The target is a universal stress protein from Clavibacter, or possibly one domain of it. The site takes in an exposed β-strand, the loops around it and a neighboring helix.

Target: MTSLPTSPAPLPDRRPVLVGYDGSAASMDALDRGITMARALDVPLHVLTAWEHAEQYGGGLAGWTEDRVAREILDDAVRSRFGSTPPVWLRTEARLGGAAQMLIRESRDAQMLIVGSRGHGRVVGMLIGSVSTACVQGAACPVLVTHGAPSRTAPSAG

Starting binder: SSEEIKKILMAILKALREYEGLSEEAKKLAEEYRKNNPDFSDEIVFSKNPSSKSEQIKRLKTIAETLLRVVKEEEQ

Folding the sequences together gives this model.
Amino acid sequence: MTSLPTSPAPLPDRRPVLVGYDGSAASMDALDRGITMARALDVPLHVLTAWEHAEQYGGGLAGWTEDRVAREILDDAVRSRFGSTPPVWLRTEARLGGAAQMLIRESRDAQMLIVGSRGHGRVVGMLIGSVSTACVQGAACPVLVTHGAPSRTAPSAG
Amino acid sequence: SSEEIKKILMAILKALREYEGLSEEAKKLAEEYRKNNPDFSDEIVFSKNPSSKSEQIKRLKTIAETLLRVVKEEEQ
């Protein structure tokens, strides 16, 4: 029986590296580790930022306001690292919902989930400490928790 | 860069230390890196689902082997 390597053998694991990102110093480190890992493993990188509607006094905070903030956070992160031409292996996504629930679900199709140990604490609907804890409890893949190295990426310098 | 890859590799090797015997080379690399990088604080954690833990360990070993190879190639 002649076997060619293209069909009968198992393929290498090509699932993406998944990053939870909220713009905090810890999540910036998570993103940088994700970029490094995706390049080294030659797999895609999926960066997910969760947002939720602000439940304010009838104030008309539409999902557009919180969606736009999440998108701006992602766009800033991409621009600072890749300029105007993001790589084809990078997918960024701002998605309505609870951060931990979405990351746990997506972890089923990821090689590794990378999250910060702490976030801003004031990102609407997102508690980073509770997100990392929930991901550790529920993810389907290993979880890399990053703690931030703030001095090398001082935002006010840019 | 190979330095950034080493950070991830160290977190993986630290997580695997109690579960699988690693080569003496890997253990030595982990100890040297930790001594030279006292502020390193990243950690890899396994989920508490016991049915996925064996798969997670296998995946981390494969990732670690790949990262070690890439570091060696970049430092040549």

All structures and outcomes here are computed, with designs judged on modelled interfaces and never measured. Each round makes substitutions in the parent, the best design so far.

At the start, binder E43 and V45 pair backbones with target V145 and V143. The binder's first helix lies against target R33, T36, M37 and A40, and its third helix against L41 and P142.

## Round 1: Aromatic side chains

What happens with E to W at position 43 and V to W at 45, along the binder's strand, plus R to W at 59 and L to F at 60 in its third helix?

The design ranks lower. The strand pairing survives, W43 adds packing on target I128 and V145, and F60 still meets P142. However, W59 cannot keep arginine's salt bridge to target D13, and binder S41 loses H147, losses that may outweigh the added packing.

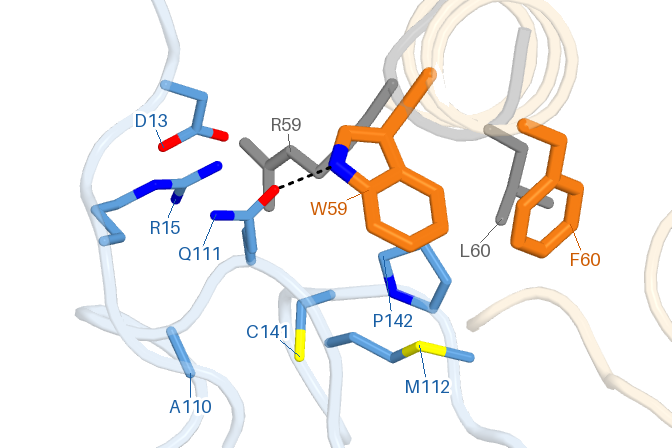
R to W at 59 and L to F at 60 near target D13, Q111 and P142, with old side chains gray, new ones orange and target residues blue. Only one of the repeated predictions is pictured each time, with dashes for its possible hydrogen bonds; a bond that most other predictions lack is treated as absent in the text.

## Round 2: Helices and loop

How does the binder fare with I to Q at position 5, V to I at 45, Q to Y at 56 and R to H at 59?

It underperforms in silico. Q5 trades target A40 for T36, and I45 reaches nothing new. Y56 keeps target P142 but loses C141, while the shorter H59 only grazes D13, so weaker third-helix contacts may contribute.

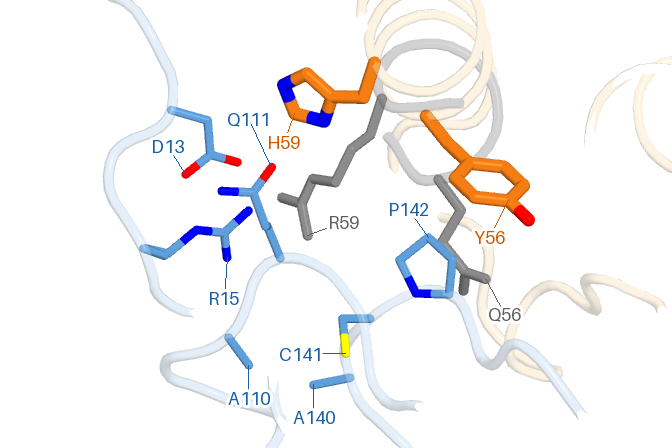
R to H at 59 and Q to Y at 56 beside target D13, C141 and P142.

## Round 3: Along the strand

What follows from D to V at position 42, in the strand, and V to Y at 45, just beyond it?

This design outperforms the parent in silico and replaces it. V42 gives up a salt bridge to target R33 but packs on R33, L144 and T146. Y45 spans target V136 and V145, where valine reached only V136. Both plausibly cover more nonpolar surface, though their shares cannot be separated.

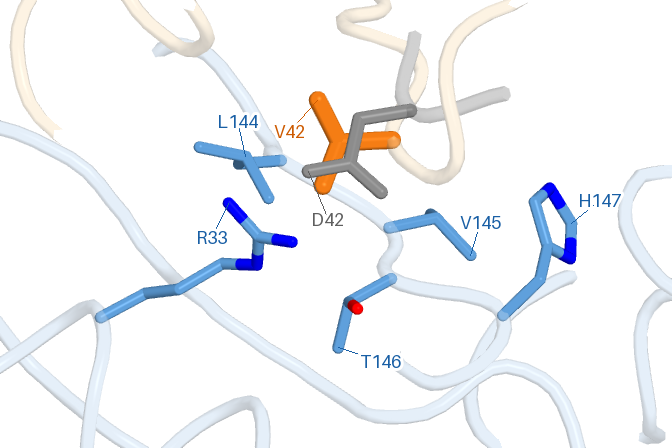
D to V at 42 among target R33, L144 and T146.

## Round 4: Strand and third helix

What about E to P at position 43, Y to M at 45, Q to I at 56 and I to E at 63?

The result ranks far lower, and no reliable bound arrangement emerges. Proline lacks the backbone NH used in strand pairing, and E63 puts a charge where isoleucine met target L41. Either could be disruptive, but there are no contacts to confirm it.

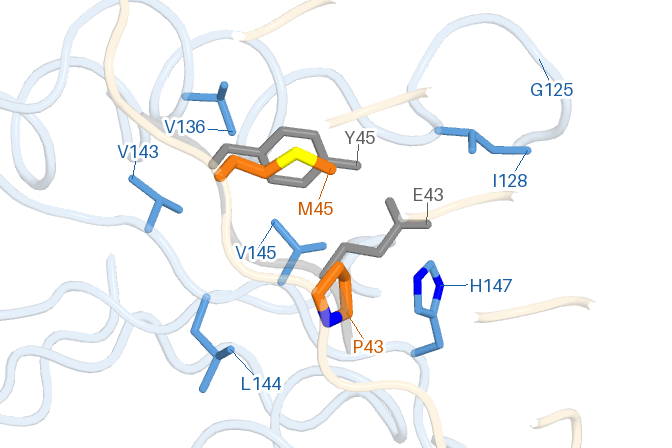
Y to M at 45 and E to P at 43 with target V136, V143 and V145.

## Round 5: Within the third helix

How do Q to R at position 56 and L to V at 67 compare with the parent?

They are inferior by the score. R56 retains target A140 and C141 but loses P142. V67 scarcely reaches target M37 and L41, which leucine covered, suggesting it is too short.

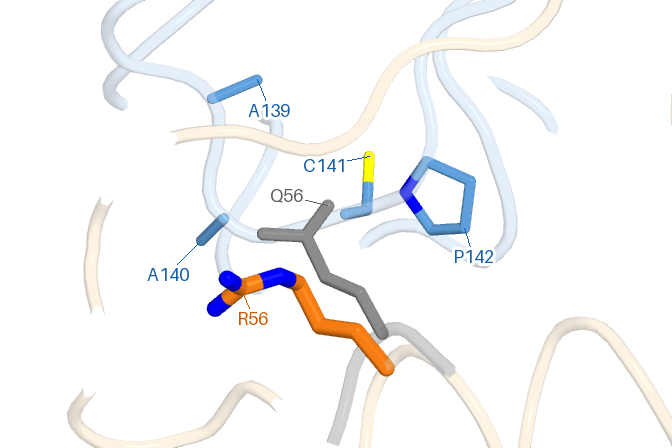
Q to R at 56 beside target A140, C141 and P142.

## Round 6: Different rings

What comes of Y to P at position 45 and L to Y at 67?

The design ranks lower. The binder shifts, with P45 moving from target V136 and V145 to A139 and C141. Backbone bonds to target V143 and V145 disappear, probably reflecting proline's poor fit to strand pairing. Y67 adds target A40 and a hydrogen bond to M37's backbone, apparently without compensating.

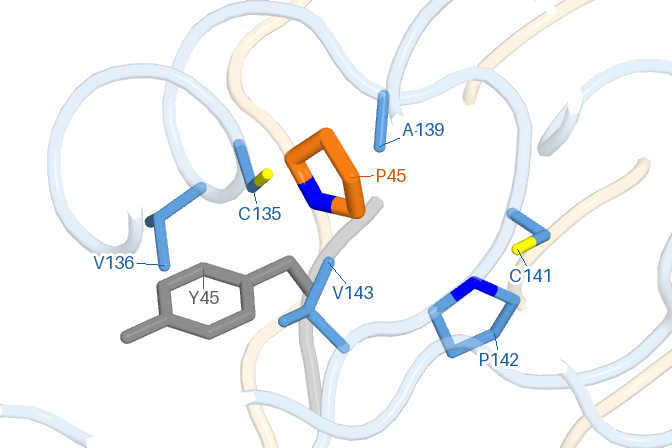
Y to P at 45 near target V136, A139 and C141, with the old binder laid onto the new pose.

## Round 7: Terminus and strand

Where do S to R at position 1 and E to Y at 43 leave the design?

It falls below the parent by the score. Neither residue at position 1 holds a lasting target contact. Y43 keeps the backbone pairing with target V145 and adds packing on H147, so the contacts do not explain the decline.

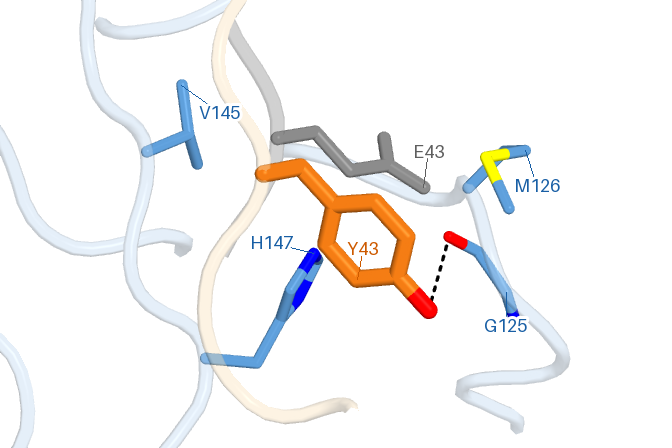
E to Y at 43 beside target V145 and H147.

## Round 8: Flanking the strand

What is the effect of S to Q at position 41 and Y to L at 45?

The pair underperforms in silico. Q41 keeps its backbone pairing with target H147 and reaches P150, but loses serine's hydrogen bond to R33. L45 covers target V136 without V145. Either loss could matter.

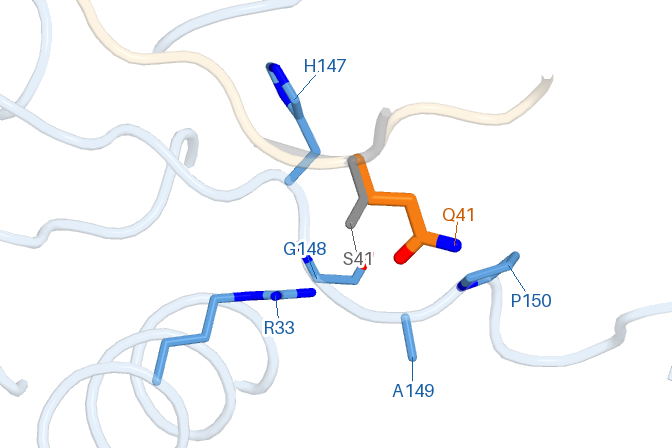
S to Q at 41 near target R33, H147 and P150.

## Round 9: First helix and loop

What happens with E to F at position 4 and S to N at 47?

The design is far inferior by the score. F4 exchanges a salt bridge with target R33 for packing on D32, R33 and T36. N47 loses serine's hydrogen bond to the target A139 backbone and only brushes that loop, which may suit a small hydroxyl better.

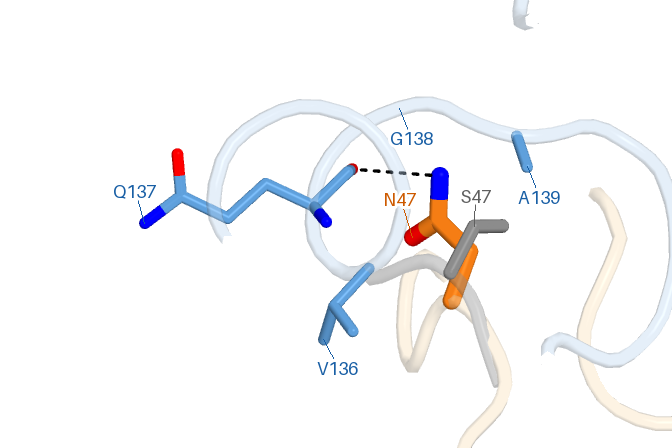
S to N at 47 facing target V136, Q137, G138 and A139.

## Round 10: Scattered positions

How does the binder respond to S to D at position 1, V to S at 42, Y to V at 45 and T to M at 62?

It ranks lower. Position 1 stays off the target, while small, polar S42 loses valine's packing and V45 gives up target V145. M62 loosens the contact with target L11, and binder R59 loses D13. The thinner strand packing fits the interpretation of round 3.

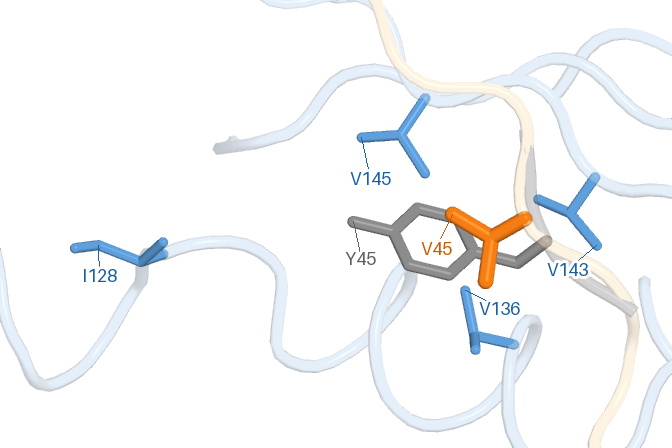
Y to V at 45 near target V136 and V145.

## Round 11: First helix and strand

What follows from S to F at position 1, E to Y at 4, E to A at 43 and I to R at 44?

The design underperforms by a wide margin in silico. F1 hardly meets the target, Y4 trades the R33 salt bridge for packing on T36, and A43 loses its pairing with V145. R44 leaves target L144 for V136, perhaps because a charge fits poorly against leucine.

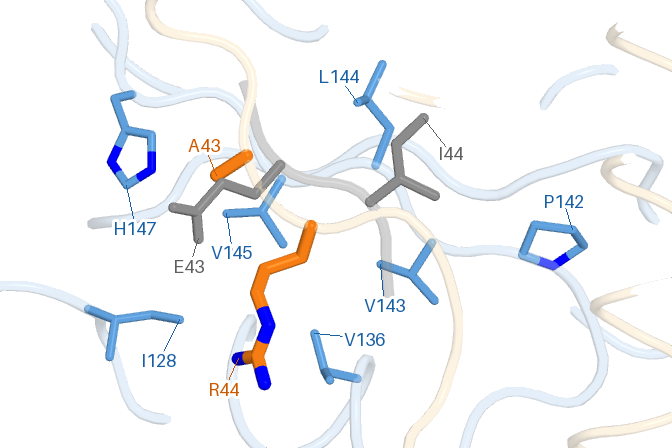
I to R at 44 and E to A at 43 by target V136, L144 and V145.

## Round 12: Loop and third helix

What about Y to H at position 45, Q to H at 56, L to G at 60 and T to K at 62?

The design ranks about level with the parent, which stays. H45 preserves tyrosine's contacts, and H56 adds a hydrogen bond to the target A140 backbone. G60 loses target P142 and K62 loses L11, so gains and losses may cancel.

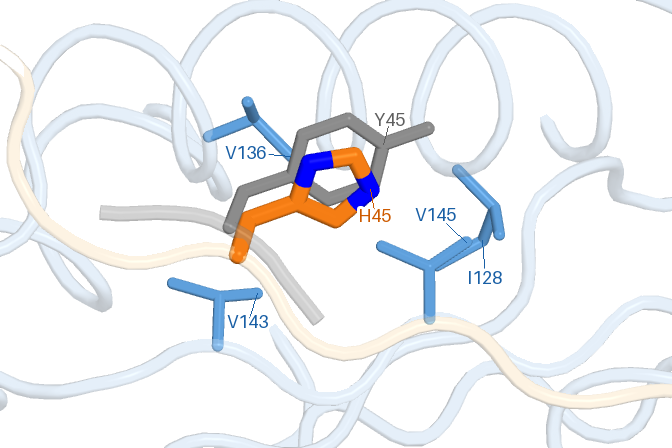
Y to H at 45 against target V136 and V145.

## Round 13: Exchanging ring and branch

How do F to I at position 46, in the loop, and L to Y at 67, in the third helix, fare?

Together they are inferior by the score. Position 46 goes from grazing target V136 to no lasting contact. Y67 keeps target M37 but swaps L41 for A40, which binder I5 loses, so the ring may crowd this patch.

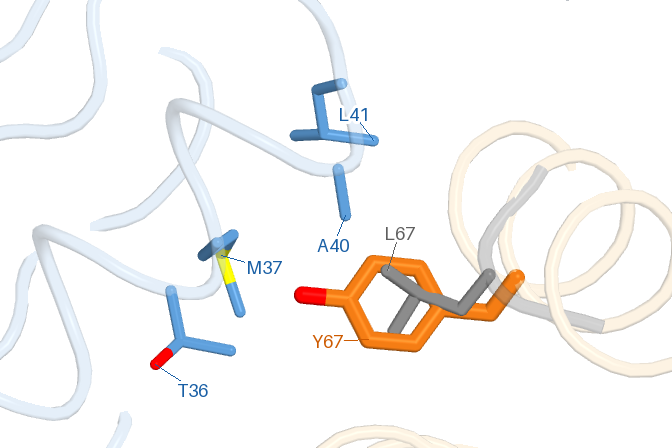
L to Y at 67 beside target M37, A40 and L41.

## Round 14: Replacing isoleucines

What comes of I to L at position 8, in the first helix, and I to R at 44, in the strand?

This version ranks lower. L8 keeps target M37 and gains R33 and T36, but both positions lose L144. Binder E43 also unpairs from target V145. As in round 11, arginine at 44 accompanies a disturbed strand.

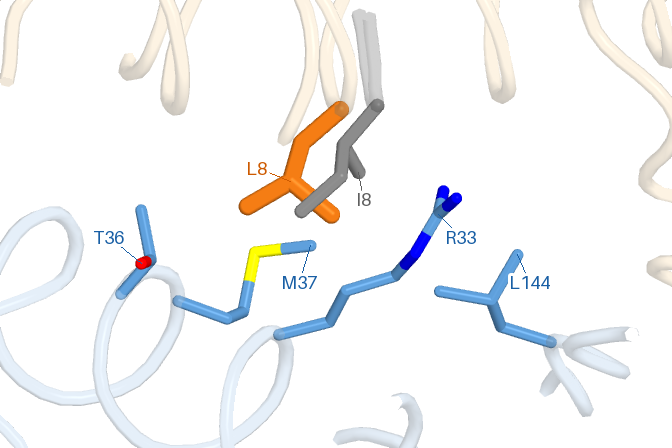
I to L at 8 among target R33, T36, M37 and L144.

## Round 15: Methionine and alanine

What is the effect of E to M at position 43 and V to A at 70, late in the third helix?

The design underperforms in silico. M43 still pairs with target V145, and position 70 remains marginal to A40. Elsewhere, binder I5, Q56 and R59 lose contacts with target A40, A140 and Q111, respectively, but the link to these substitutions is unclear.

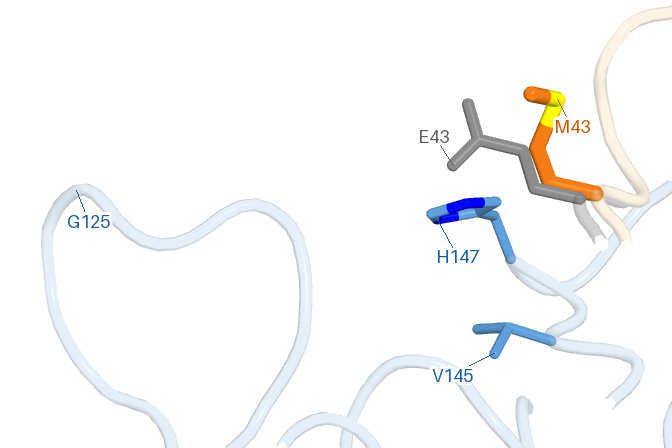
E to M at 43 near target V145 and H147.

## Round 16: From loop into helix

What happens with Y to K at position 45, K to D at 48, S to R at 52 and Q to H at 56?

The design is superior by the score and becomes the parent. K45 still covers target V136 and V145, presumably with its long hydrocarbon stem, and D48 turns a glancing contact with Q137 into a backbone hydrogen bond. R52, where serine had no stable contact, hydrogen-bonds to the backbone of target Q137, G138 and A139. H56 keeps glutamine's packing and bonds to the backbone of A139, A140 and C141.

Satisfying this loop's exposed backbone plausibly outweighs the lost salt bridges from binder E4 and R59, though no substitution can be credited alone.

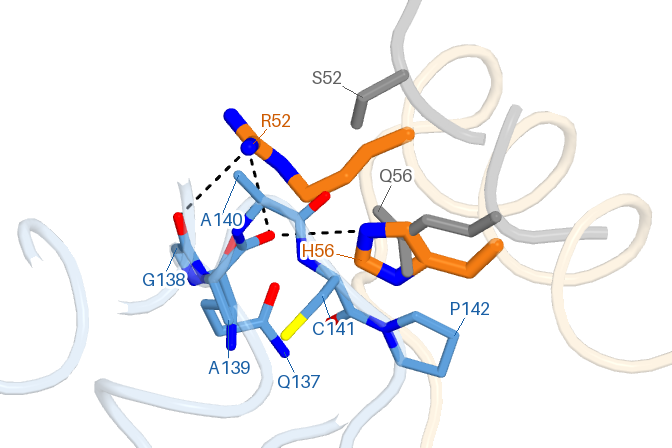
Q to H at 56 and S to R at 52 along the target loop from Q137 to P142.

## Round 17: Mostly the first helix

How does the binder fare with K to Q at position 7, I to V at 8, I to Y at 12 and F to L at 46?

It ranks much lower. Q7 gains a hydrogen bond to target R33, Y12 settles on M112, and position 46 stays peripheral. V8 keeps target M37 and gains L144 but loses R33 and T36. These mixed changes do not readily explain so large a fall.

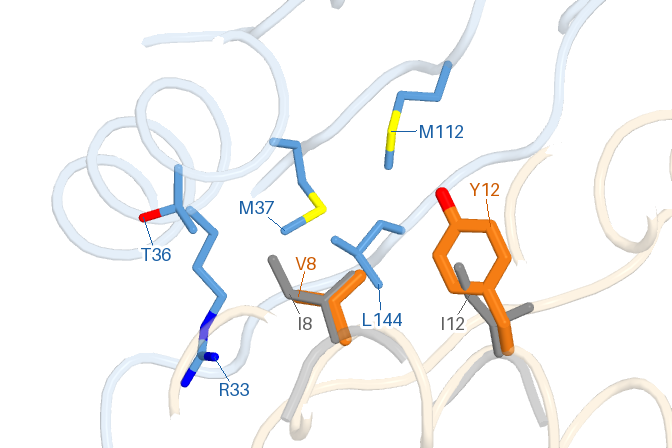
I to V at 8 and I to Y at 12 near target M37, M112 and L144.

## Round 18: Across the interface

What about E to R at position 4, I to M at 5, S to G at 47 and I to V at 63?

The result is far inferior by the score. R4 gains a hydrogen bond to target T36, M5 keeps A40, and V63 packs on L41. G47 pairs with target V136, but binder positions 47, 48 and 52 all lose hydrogen bonds to Q137. Flexible glycine may unsettle that network.

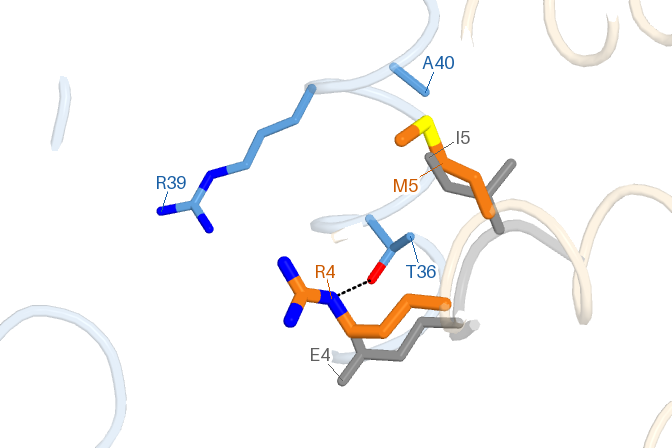
E to R at 4 and I to M at 5 beside target T36, R39 and A40.

## Round 19: Charge and bulk

What follows from S to D at position 41 and I to F at 44?

The design underperforms in silico. D41 turns serine's hydrogen bond with target R33 into a salt bridge but sits near the like-charged D29. F44 extends from target L144 to M112, P142 and V143, while binder I8 loses R33 and T36. Repulsion or crowding could be responsible.

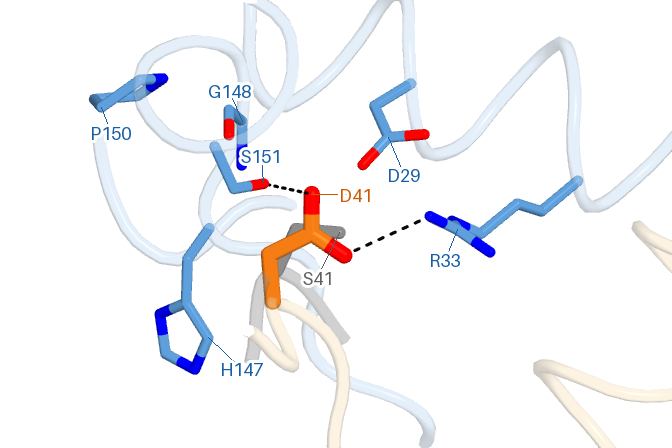
S to D at 41 near target D29, R33 and H147.

## What the predictions favor

The best design comes from round 16. It carries V42, K45, D48, R52 and H56, ranks higher than the start and has a confidently predicted interface.

Final binder: SSEEIKKILMAILKALREYEGLSEEAKKLAEEYRKNNPDFSVEIKFSDNPSRKSEHIKRLKTIAETLLRVVKEEEQ

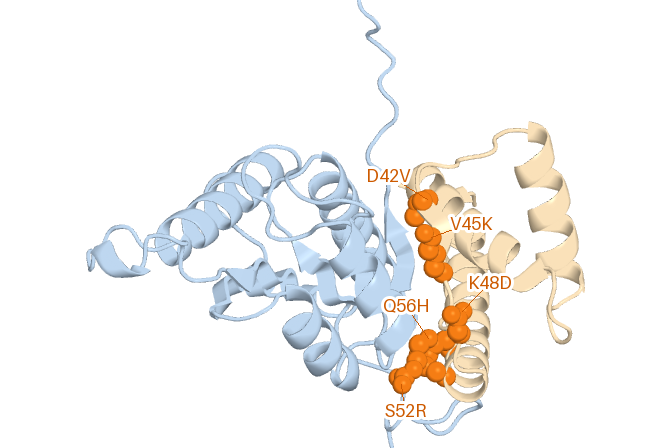
The final complex, with the target pale blue, the binder pale orange and side chains that differ from the start as orange spheres.

Because substitutions always come in groups, preferences at single positions are inferences. The predictions favor a binder whose positions 41, 43 and 45 pair backbones with target H147, V145 and V143. Along this stretch they favor serine at 41, valine at 42, glutamate at 43 and isoleucine at 44, with 42 and 44 covering target L144. Position 45 does best with a side chain spanning target V136 and V145, as tyrosine, histidine and lysine do.

The target loop from Q137 to C141 appears to want hydrogen-bond partners, supplied by binder S47, D48, R52 and H56. Nonpolar binder I5, I8 and L67 suit the target helix around M37 and A40.

The predictions discourage proline in the pairing segment, arginine at 44 and replacing S47. Extra aromatic bulk or another salt bridge does not reliably raise a design's rank.